# Designing a nanobody against a CheY-like chemotaxis protein

The chemical problem at this site is to cover exposed hydrophobic side chains while accommodating the acidic ones beside them. The target, a CheY-like chemotaxis protein from Rhodospirillales, presents a helical surface of leucine, methionine and alanine mixed with glutamate and aspartate, next to a loop with accessible backbone. The binder is a 115-residue nanobody (VHH).

All structures and binding changes described here come from computational prediction, not from measurement.

Target sequence: MTRDDVDTLARPASGLEWRHRCGPAAQADRTESDRTESPRRGTQAAVRPLRLLIVEDETLAAEAVGMAAMDLGHIVCGTARTEEEAVAIAGRERPDVALMDVRLAGGDGIEAARRLRANYGIRSIFLSGYANHAIMARITETYPLGVVNKPYSLAQLKLALDLAARRLHGPRG

Starting nanobody: QVQLVESGGGLVQAGGSLRLSCAASGFTDDHYIMAWYRQAPGKEREWVAAIFRSNGATKYADSVKGRFTISRDNAKNTVYLQMNSLKPEDTAVYYCYVLSDGHYWGQGTQVTVSA

Backbone model:
Amino acid sequence: MTRDDVDTLARPASGLEWRHRCGPAAQADRTESDRTESPRRGTQAAVRPLRLLIVEDETLAAEAVGMAAMDLGHIVCGTARTEEEAVAIAGRERPDVALMDVRLAGGDGIEAARRLRANYGIRSIFLSGYANHAIMARITETYPLGVVNKPYSLAQLKLALDLAARRLHGPRG
Amino acid sequence: QVQLVESGGGLVQAGGSLRLSCAASGFTDDHYIMAWYRQAPGKEREWVAAIFRSNGATKYADSVKGRFTISRDNAKNTVYLQMNSLKPEDTAVYYCYVLSDGHYWGQGTQVTVSA
């Protein structure tokens, strides 16, 4: 039973507690009547919120990216400090996307991403402070949704999340 | 250059109040998050409260809900932390934080709450 510090970071329109708000009910303003969810033409406000797992072992960094994700309109399902925590939380919360630090003190973020994809079909956006060719090759093999260089800006994170949302929720074609 | 200047810290008895200020200057972008963190002796720095530019929403750590209020004066680019019903465990250095085109930290202001 893990209490996550990030449960105090989320402020979606409906809820207060992280673990409760991460479930599908936290998106009650989405309608599933006769059609699939569609982005609006010509507006970024039409991008559907993502349910995110943050995988980051440094508390300050995890809180910063969590606040950024929420400011950008997304939902943070939890924060994992290790590869094993990431796999456990992902199985429980079933996020859409992992925001994955490449380096973890208690493990390997690239291996965590491989496990999330293999076990749950969850793909990752990597946060990388230094990305040489060998690291990029390993990242590419996980079929990532994106790579963001650290230190990131809000604009860079927004772009990566918007692109990931399109790939996951894109129009029916 | 972004500069963050905290003020308003000090010594106060338990049950008392303090108001922290963080004046921010040098921003060129309207999109940013302002937050307060704190670090008690021997502990990791922890998040306390945030105010989001995008919708004006506020968020608090559970340990301070109902006692602390974050607010913002957009005209002065200043964020405030009103701290009421202070407890000795609130003793810490309080840091202003801004995320915009980069990550910015203030120098910190000491808050000491005596029993």

Numbering runs sequentially along each chain, without an antibody scheme. In the starting model, the binder's Ile33, Ala35, Tyr37, Trp47 and Tyr97 surround target Met67. Its CDR2 loop meets target Asp71, and CDR3 runs along target Tyr152 to Leu154. Each candidate is built from, and compared with, the best design so far, called the parent. Replacements are always in the binder.

## Ser54Thr and Lys59Leu

The Ser54Thr/Lys59Leu candidate is predicted to be a stronger binder than the starting design. Both positions lie in CDR2. Threonine keeps a hydroxyl and, like serine, hydrogen-bonds to target Asp71. Lys59 only grazes target Ala10, whereas leucine rests against target Met70. That nonpolar contact may help, but the two effects cannot be separated. This candidate becomes the parent.

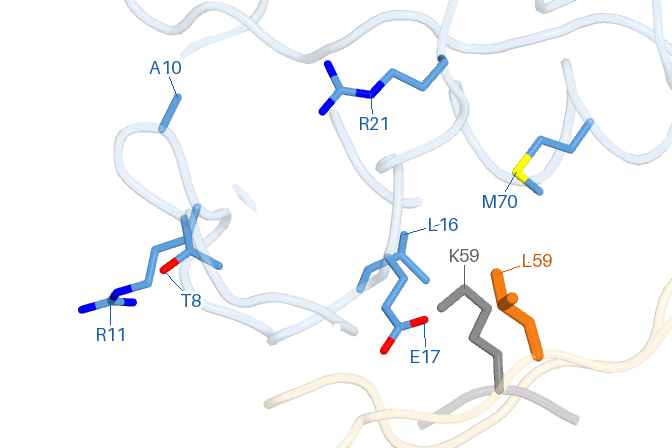
Lys59Leu near target Ala10, Leu16 and Met70, with the old side chain gray, the new one orange and target residues blue. Here and below, any dashes link polar atoms that lie close in one sampled model; the text follows the consensus of the predictions, so the two can differ.

## Leu99Ile

According to the structural model, Leu99Ile increases binding to the target. In the parent, this CDR3 leucine lies against target Ala68; isoleucine meets target Ala64 and Leu154 instead. The pose shifts, bringing binder Tyr97 onto Ala64, while binder His31 loses its hydrogen bond to target Asp71 and its contact with Leu154. Branching closer to the backbone probably suits this shallow hydrophobic surface. Ile99 is carried forward.

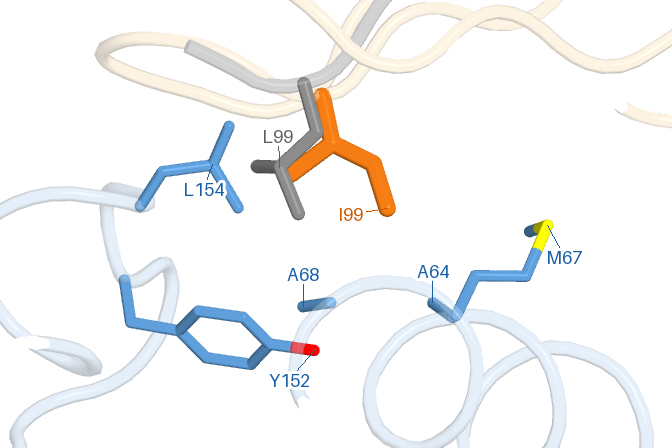
Leu99Ile among target Ala64, Ala68 and Leu154.

## Tyr97Met and Asp101Trp

Against the target, Tyr97Met with Asp101Trp is predicted to perform far worse than the parent. In the parent's CDR3, Tyr97 covers target Ala64 and Met67, and Asp101 brushes target Ser153. The candidate trades a flat ring for a flexible chain and adds bulk at the edge of the site. It has no reliable docked structure, so neither change can be singled out. The parent stays.

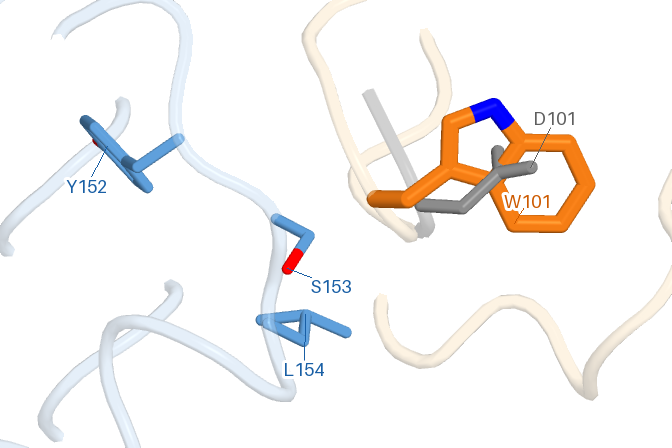
Asp101Trp near target Tyr152, Ser153 and Leu154, with the candidate overlaid on the parent's pose.

## Asp101Trp

The Asp101Trp candidate is expected to be a much weaker binder than the parent. The model again cannot place it with confidence, so tryptophan alone is enough to cause the loss. Aspartate's slight contact with target Ser153 explains little; possibly the large indole crowds the target loop or reshapes CDR3. Asp101 stays.

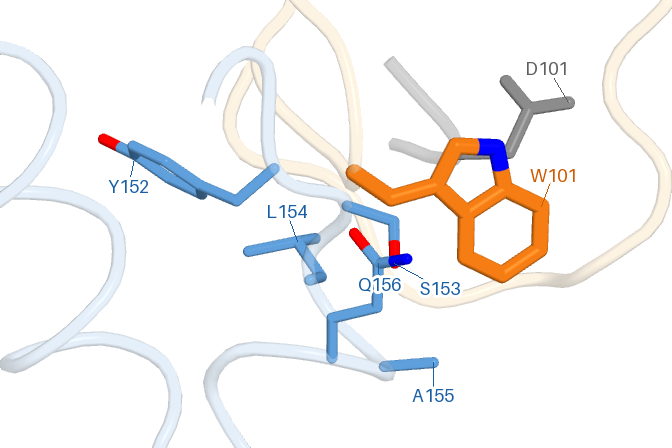
Asp101Trp beside target Ser153, Leu154 and Gln156, superimposed on the parent's pose.

## Leu59Lys and Ser100Gly

In the model, Leu59Lys with Ser100Gly increases binding. Leu59, which by now lies on target Leu16 and Trp18, reverts to a lysine with no lasting contact, so that packing appears dispensable. In CDR3, Gly100 keeps serine's backbone-to-backbone hydrogen bond with target Leu154. The pose shifts, and binder Ile99 gains target Met67. Glycine's flexibility may let the loop settle, though its share of the gain is unknown. Both replacements are kept.

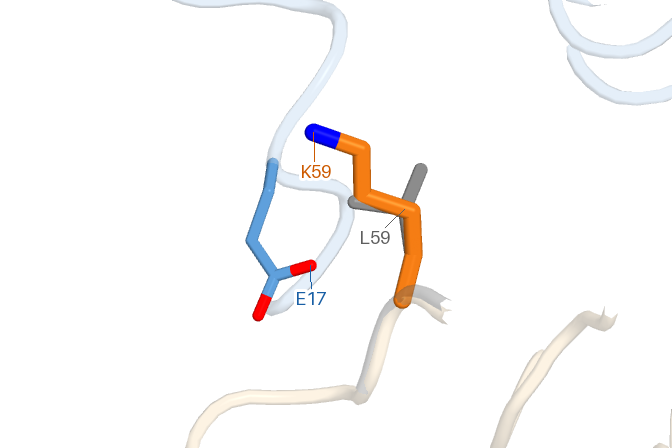
Leu59Lys near target Glu17, with the previous binder overlaid on the new pose.

## Lys59Asn and Gly102Glu

The Lys59Asn/Gly102Glu candidate performs far worse than the parent in the prediction. Asn59 picks up target Trp18, but in CDR3 Glu102 loses glycine's light touch on target Tyr152 and finds no stable partner. Binder Trp47 leaves target Leu16, and binder Arg53 no longer packs against target Asp71. Added negative charge near an acidic site, or a stiffer CDR3, could be responsible. Neither replacement is kept.

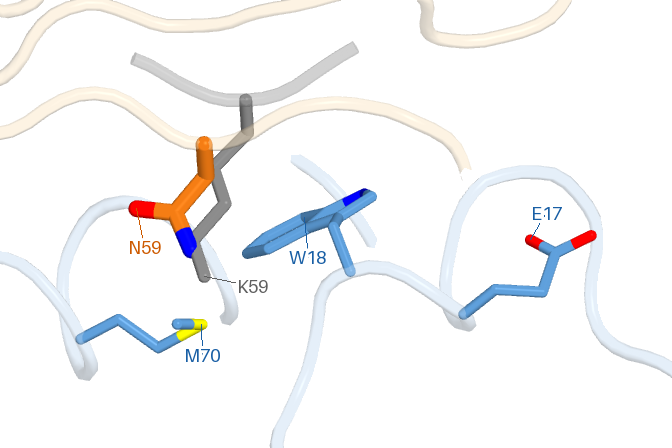
Lys59Asn near target Glu17, Trp18 and Met70.

## Ala35Lys

The Ala35Lys candidate is predicted to be a much weaker binder than the parent. The small CDR1 alanine sits against target Met67, in the middle of the interface, and with lysine no dependable pose emerges. A long, charged side chain probably has neither room nor water here, even with target Glu63 nearby. Ala35 stays.

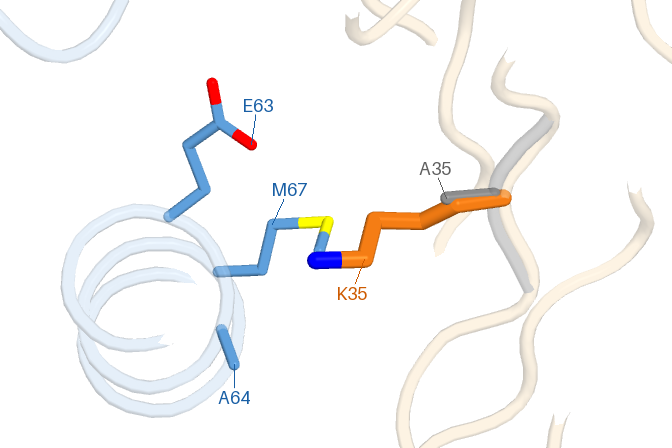
Ala35Lys near target Glu63, Ala64 and Met67, overlaid on the parent's pose.

## Asp30Ser and Met34Ala

According to the model, Asp30Ser with Met34Ala increases binding. Neither CDR1 position holds a steady target contact before or after. Binder Thr54 even loses backbone hydrogen bonding with target Asp71, and binder Ile99 leaves target Met67, so the contacts do not explain the gain. Less negative charge or a change in loop shape might contribute. This candidate becomes the parent.

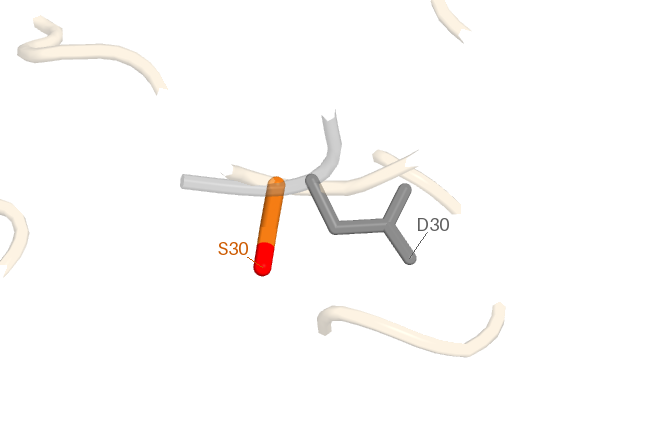
Asp30Ser, with no target residue close enough to be drawn.

## Ile33Met and Phe52Met

Against the target, Ile33Met with Phe52Met is predicted to fare far worse than the parent. Ile33 in CDR1 spans target Met67, Ala68, Asp71 and Leu154, but methionine retains only Met67. Phe52 in CDR2 covers Met67 and Asp71, and its replacement retains only Asp71. Binder Tyr37 also loses its hydrogen bond to target Glu63, and binder Arg53 leaves Leu154. Both methionines are nonpolar, which suggests that shape matters as well as hydrophobicity. The parent stays.

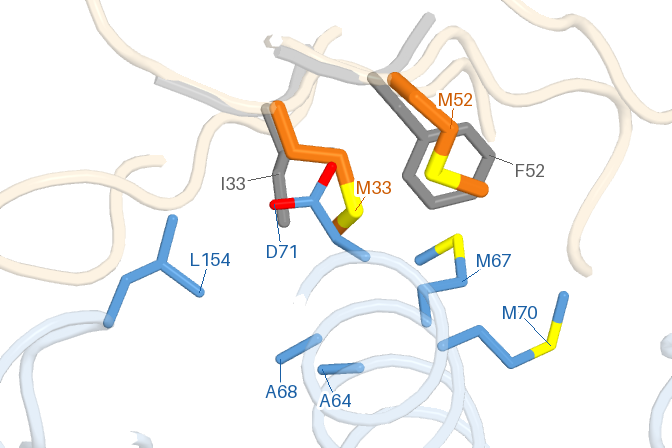
Ile33Met and Phe52Met around target Met67, Ala68, Asp71 and Leu154.

## Ile33Tyr and Tyr97Phe

The Ile33Tyr/Tyr97Phe candidate is expected to bind much more weakly than the parent. It puts a large ring where isoleucine fits between target Met67 and Leu154, and removes the hydroxyl from the ring covering target Ala64 and Met67. Crowding at position 33 is plausible, but the model gives no trustworthy pose and neither change is isolated. Both are dropped.

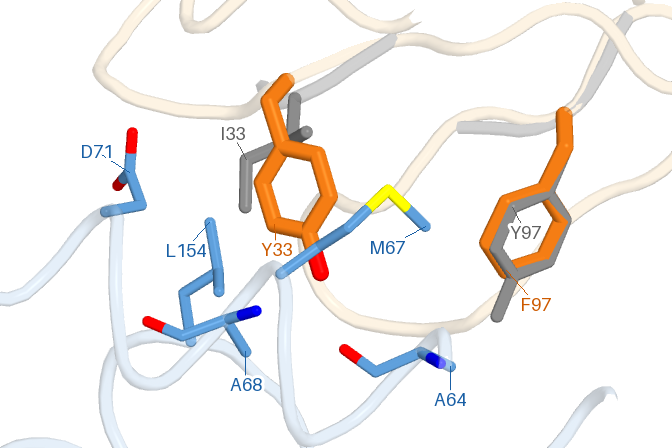
Ile33Tyr and Tyr97Phe near target Ala64, Met67 and Leu154, superimposed on the parent's pose.

## Tyr97Arg

The structural model indicates that Tyr97Arg greatly decreases binding. Tyrosine's packing on target Ala64 and Met67 gives way to a salt bridge with target Glu58, in a different pose. The charge pair apparently cannot make up for the original fit over the helix. Tyr97 stays.

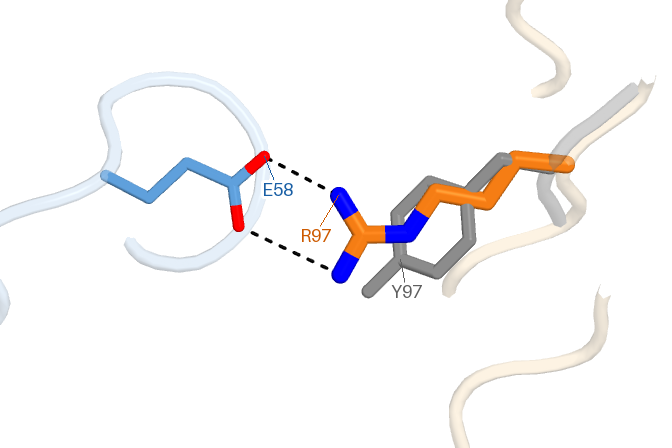
Tyr97Arg and target Glu58, with the parent overlaid on the new pose.

## Phe52Lys and Asp101Glu

The Phe52Lys/Asp101Glu candidate is predicted to perform far worse than the parent. Lysine removes the ring lying on target Met67 and Asp71, while glutamate lengthens the acidic side chain beside target Ser153. With no convincing pose, this candidate cannot show which change matters. The parent stays.

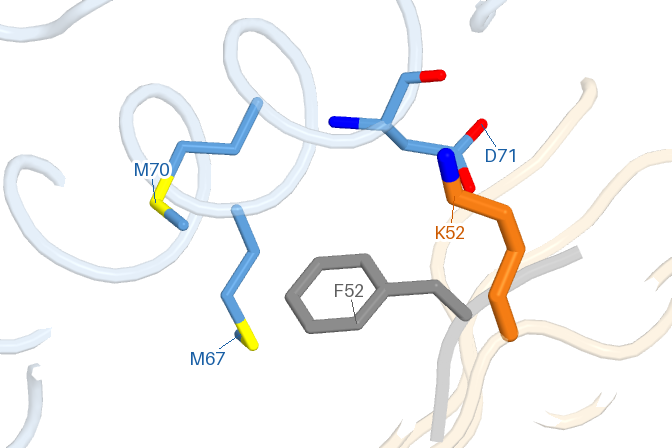
Phe52Lys near target Met67, Met70 and Asp71, overlaid on the parent's pose.

## Ile99Phe and Gly100Ile

The Ile99Phe/Gly100Ile candidate is a much weaker predicted binder than the parent. Phe99 keeps target Leu154 but exchanges target Ala64 for Ala68 and Tyr152. Ile100 preserves the backbone bond to Leu154. However, binder Tyr97 leaves Ala64, and binder His103 loses both its packing on Tyr152 and its hydrogen bond to that residue's backbone. The added bulk seems to displace neighboring CDR3 residues. Neither replacement is kept.

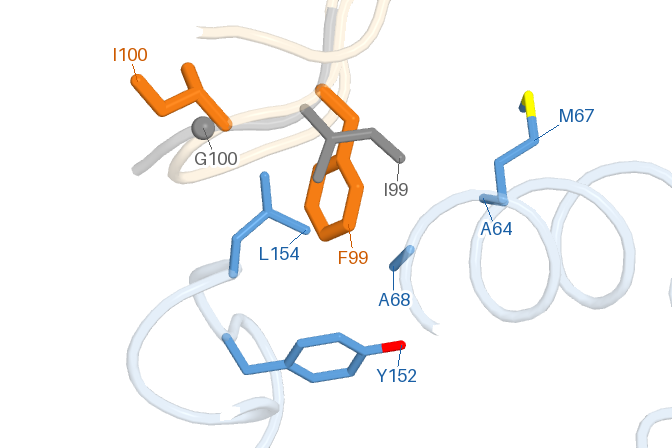
Ile99Phe and Gly100Ile near target Ala64, Ala68, Tyr152 and Leu154.

## Tyr97Ile and Gly100Phe

In the model, Tyr97Ile with Gly100Phe sharply decreases binding. The shorter Ile97 reaches target Met67 but no longer Ala64, while Phe100 keeps the backbone bond to target Leu154. The pose shifts, binder Ile33 leaves Met67, and binder His103 again loses target Tyr152. Both candidates with a large residue at position 100 share that last loss, hinting at limited room, though each carries another change. The parent stays.

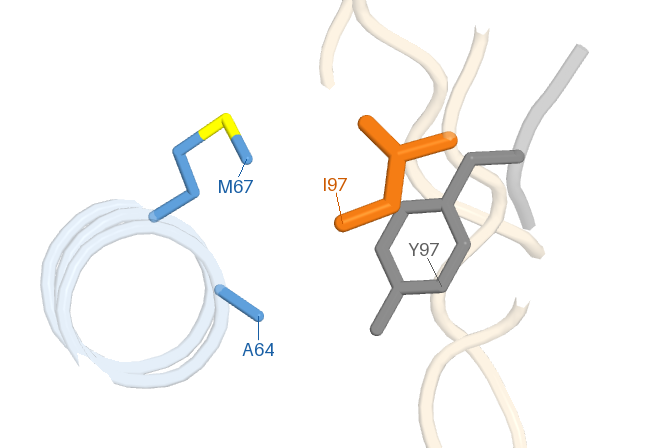
Tyr97Ile beside target Ala64 and Met67.

## Phe52Lys

Against the target, Phe52Lys alone is predicted to perform far worse than the parent. No reliable pose forms, so the earlier loss did not require Asp101Glu. Lysine could in principle pair with target Asp71, but the position probably needs a broad nonpolar face that also covers target Met67. Phe52 stays.

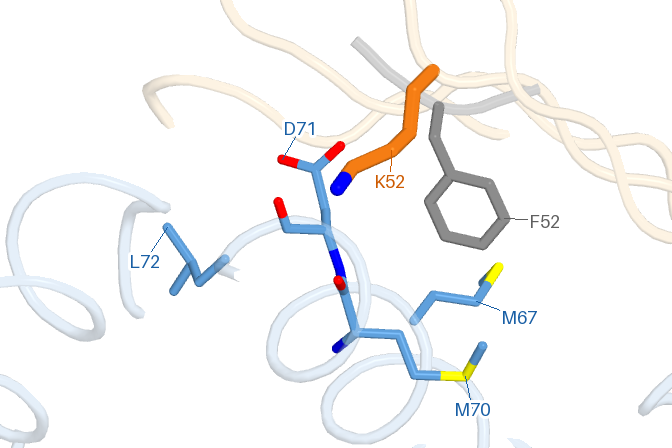
Phe52Lys beside target Met67, Asp71 and Leu72, superimposed on the parent's pose.

## Ile33Tyr and Arg53His

The Ile33Tyr/Arg53His candidate is expected to be a much weaker binder than the parent. Of isoleucine's partners, Tyr33 retains only target Met67. In CDR2, His53 keeps arginine's backbone hydrogen bond to target Asp71 and contact with target Leu154, but loses the salt bridge and packing with Asp71, as might be expected of a shorter, mostly neutral residue.

The pose shifts, and binder Thr54 gains hydrogen bonds to Asp71. These apparently do not compensate, since binder Ala35 and Tyr97 also leave Met67 and binder Tyr37 loses its bond to target Glu63. Both replacements are dropped.

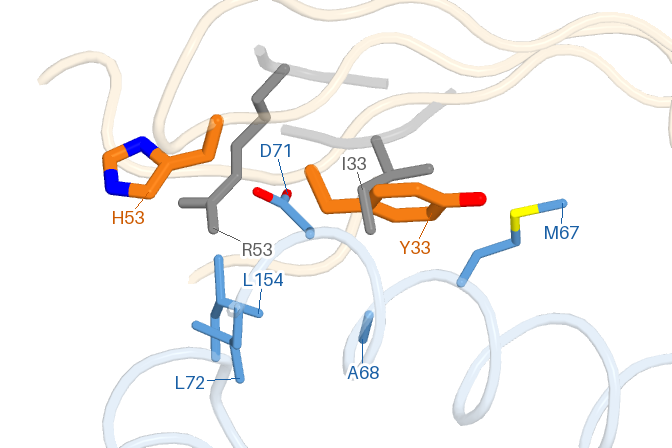
Ile33Tyr and Arg53His near target Met67, Ala68, Asp71 and Leu154.

## The resulting design

The best design overall carries Asp30Ser, Met34Ala, Ser54Thr, Leu99Ile and Ser100Gly, with position 59 back to lysine. It is predicted to bind far better than the starting nanobody, and its interface is modelled with confidence.

Final nanobody: QVQLVESGGGLVQAGGSLRLSCAASGFTDSHYIAAWYRQAPGKEREWVAAIFRTNGATKYADSVKGRFTISRDNAKNTVYLQMNSLKPEDTAVYYCYVIGDGHYWGQGTQVTVSA

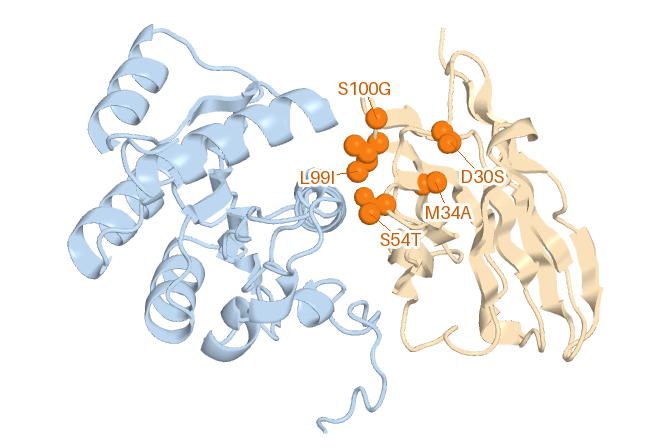
The final complex, with the target pale blue, the binder pale orange and side chains that differ from the start as orange spheres.

## What the target wants from a binder

The predictions favor a closely fitted nonpolar surface around target Met67. On the binder, this means branched Ile33, small Ala35, and aromatic Trp47, Phe52 and Tyr97. Isoleucine is preferred over leucine at position 99, where it reaches target Ala64 and Leu154.

Polar contacts border this core in the final model. Binder Arg53 forms a salt bridge with target Asp71, and binder Tyr37 hydrogen-bonds to target Glu63 while joining binder Arg45 against target Leu60. Binder Gly100 and His103 hold the target backbone at Leu154 and Tyr152, respectively.

The predictions argue against positive charges at binder positions 35, 52 and 97, despite the nearby acids, and against tryptophan at 101. Less certainly, because these changes come only in pairs, they disfavor methionine or tyrosine at 33, bulky residues at 99 and 100, and glutamate at 102.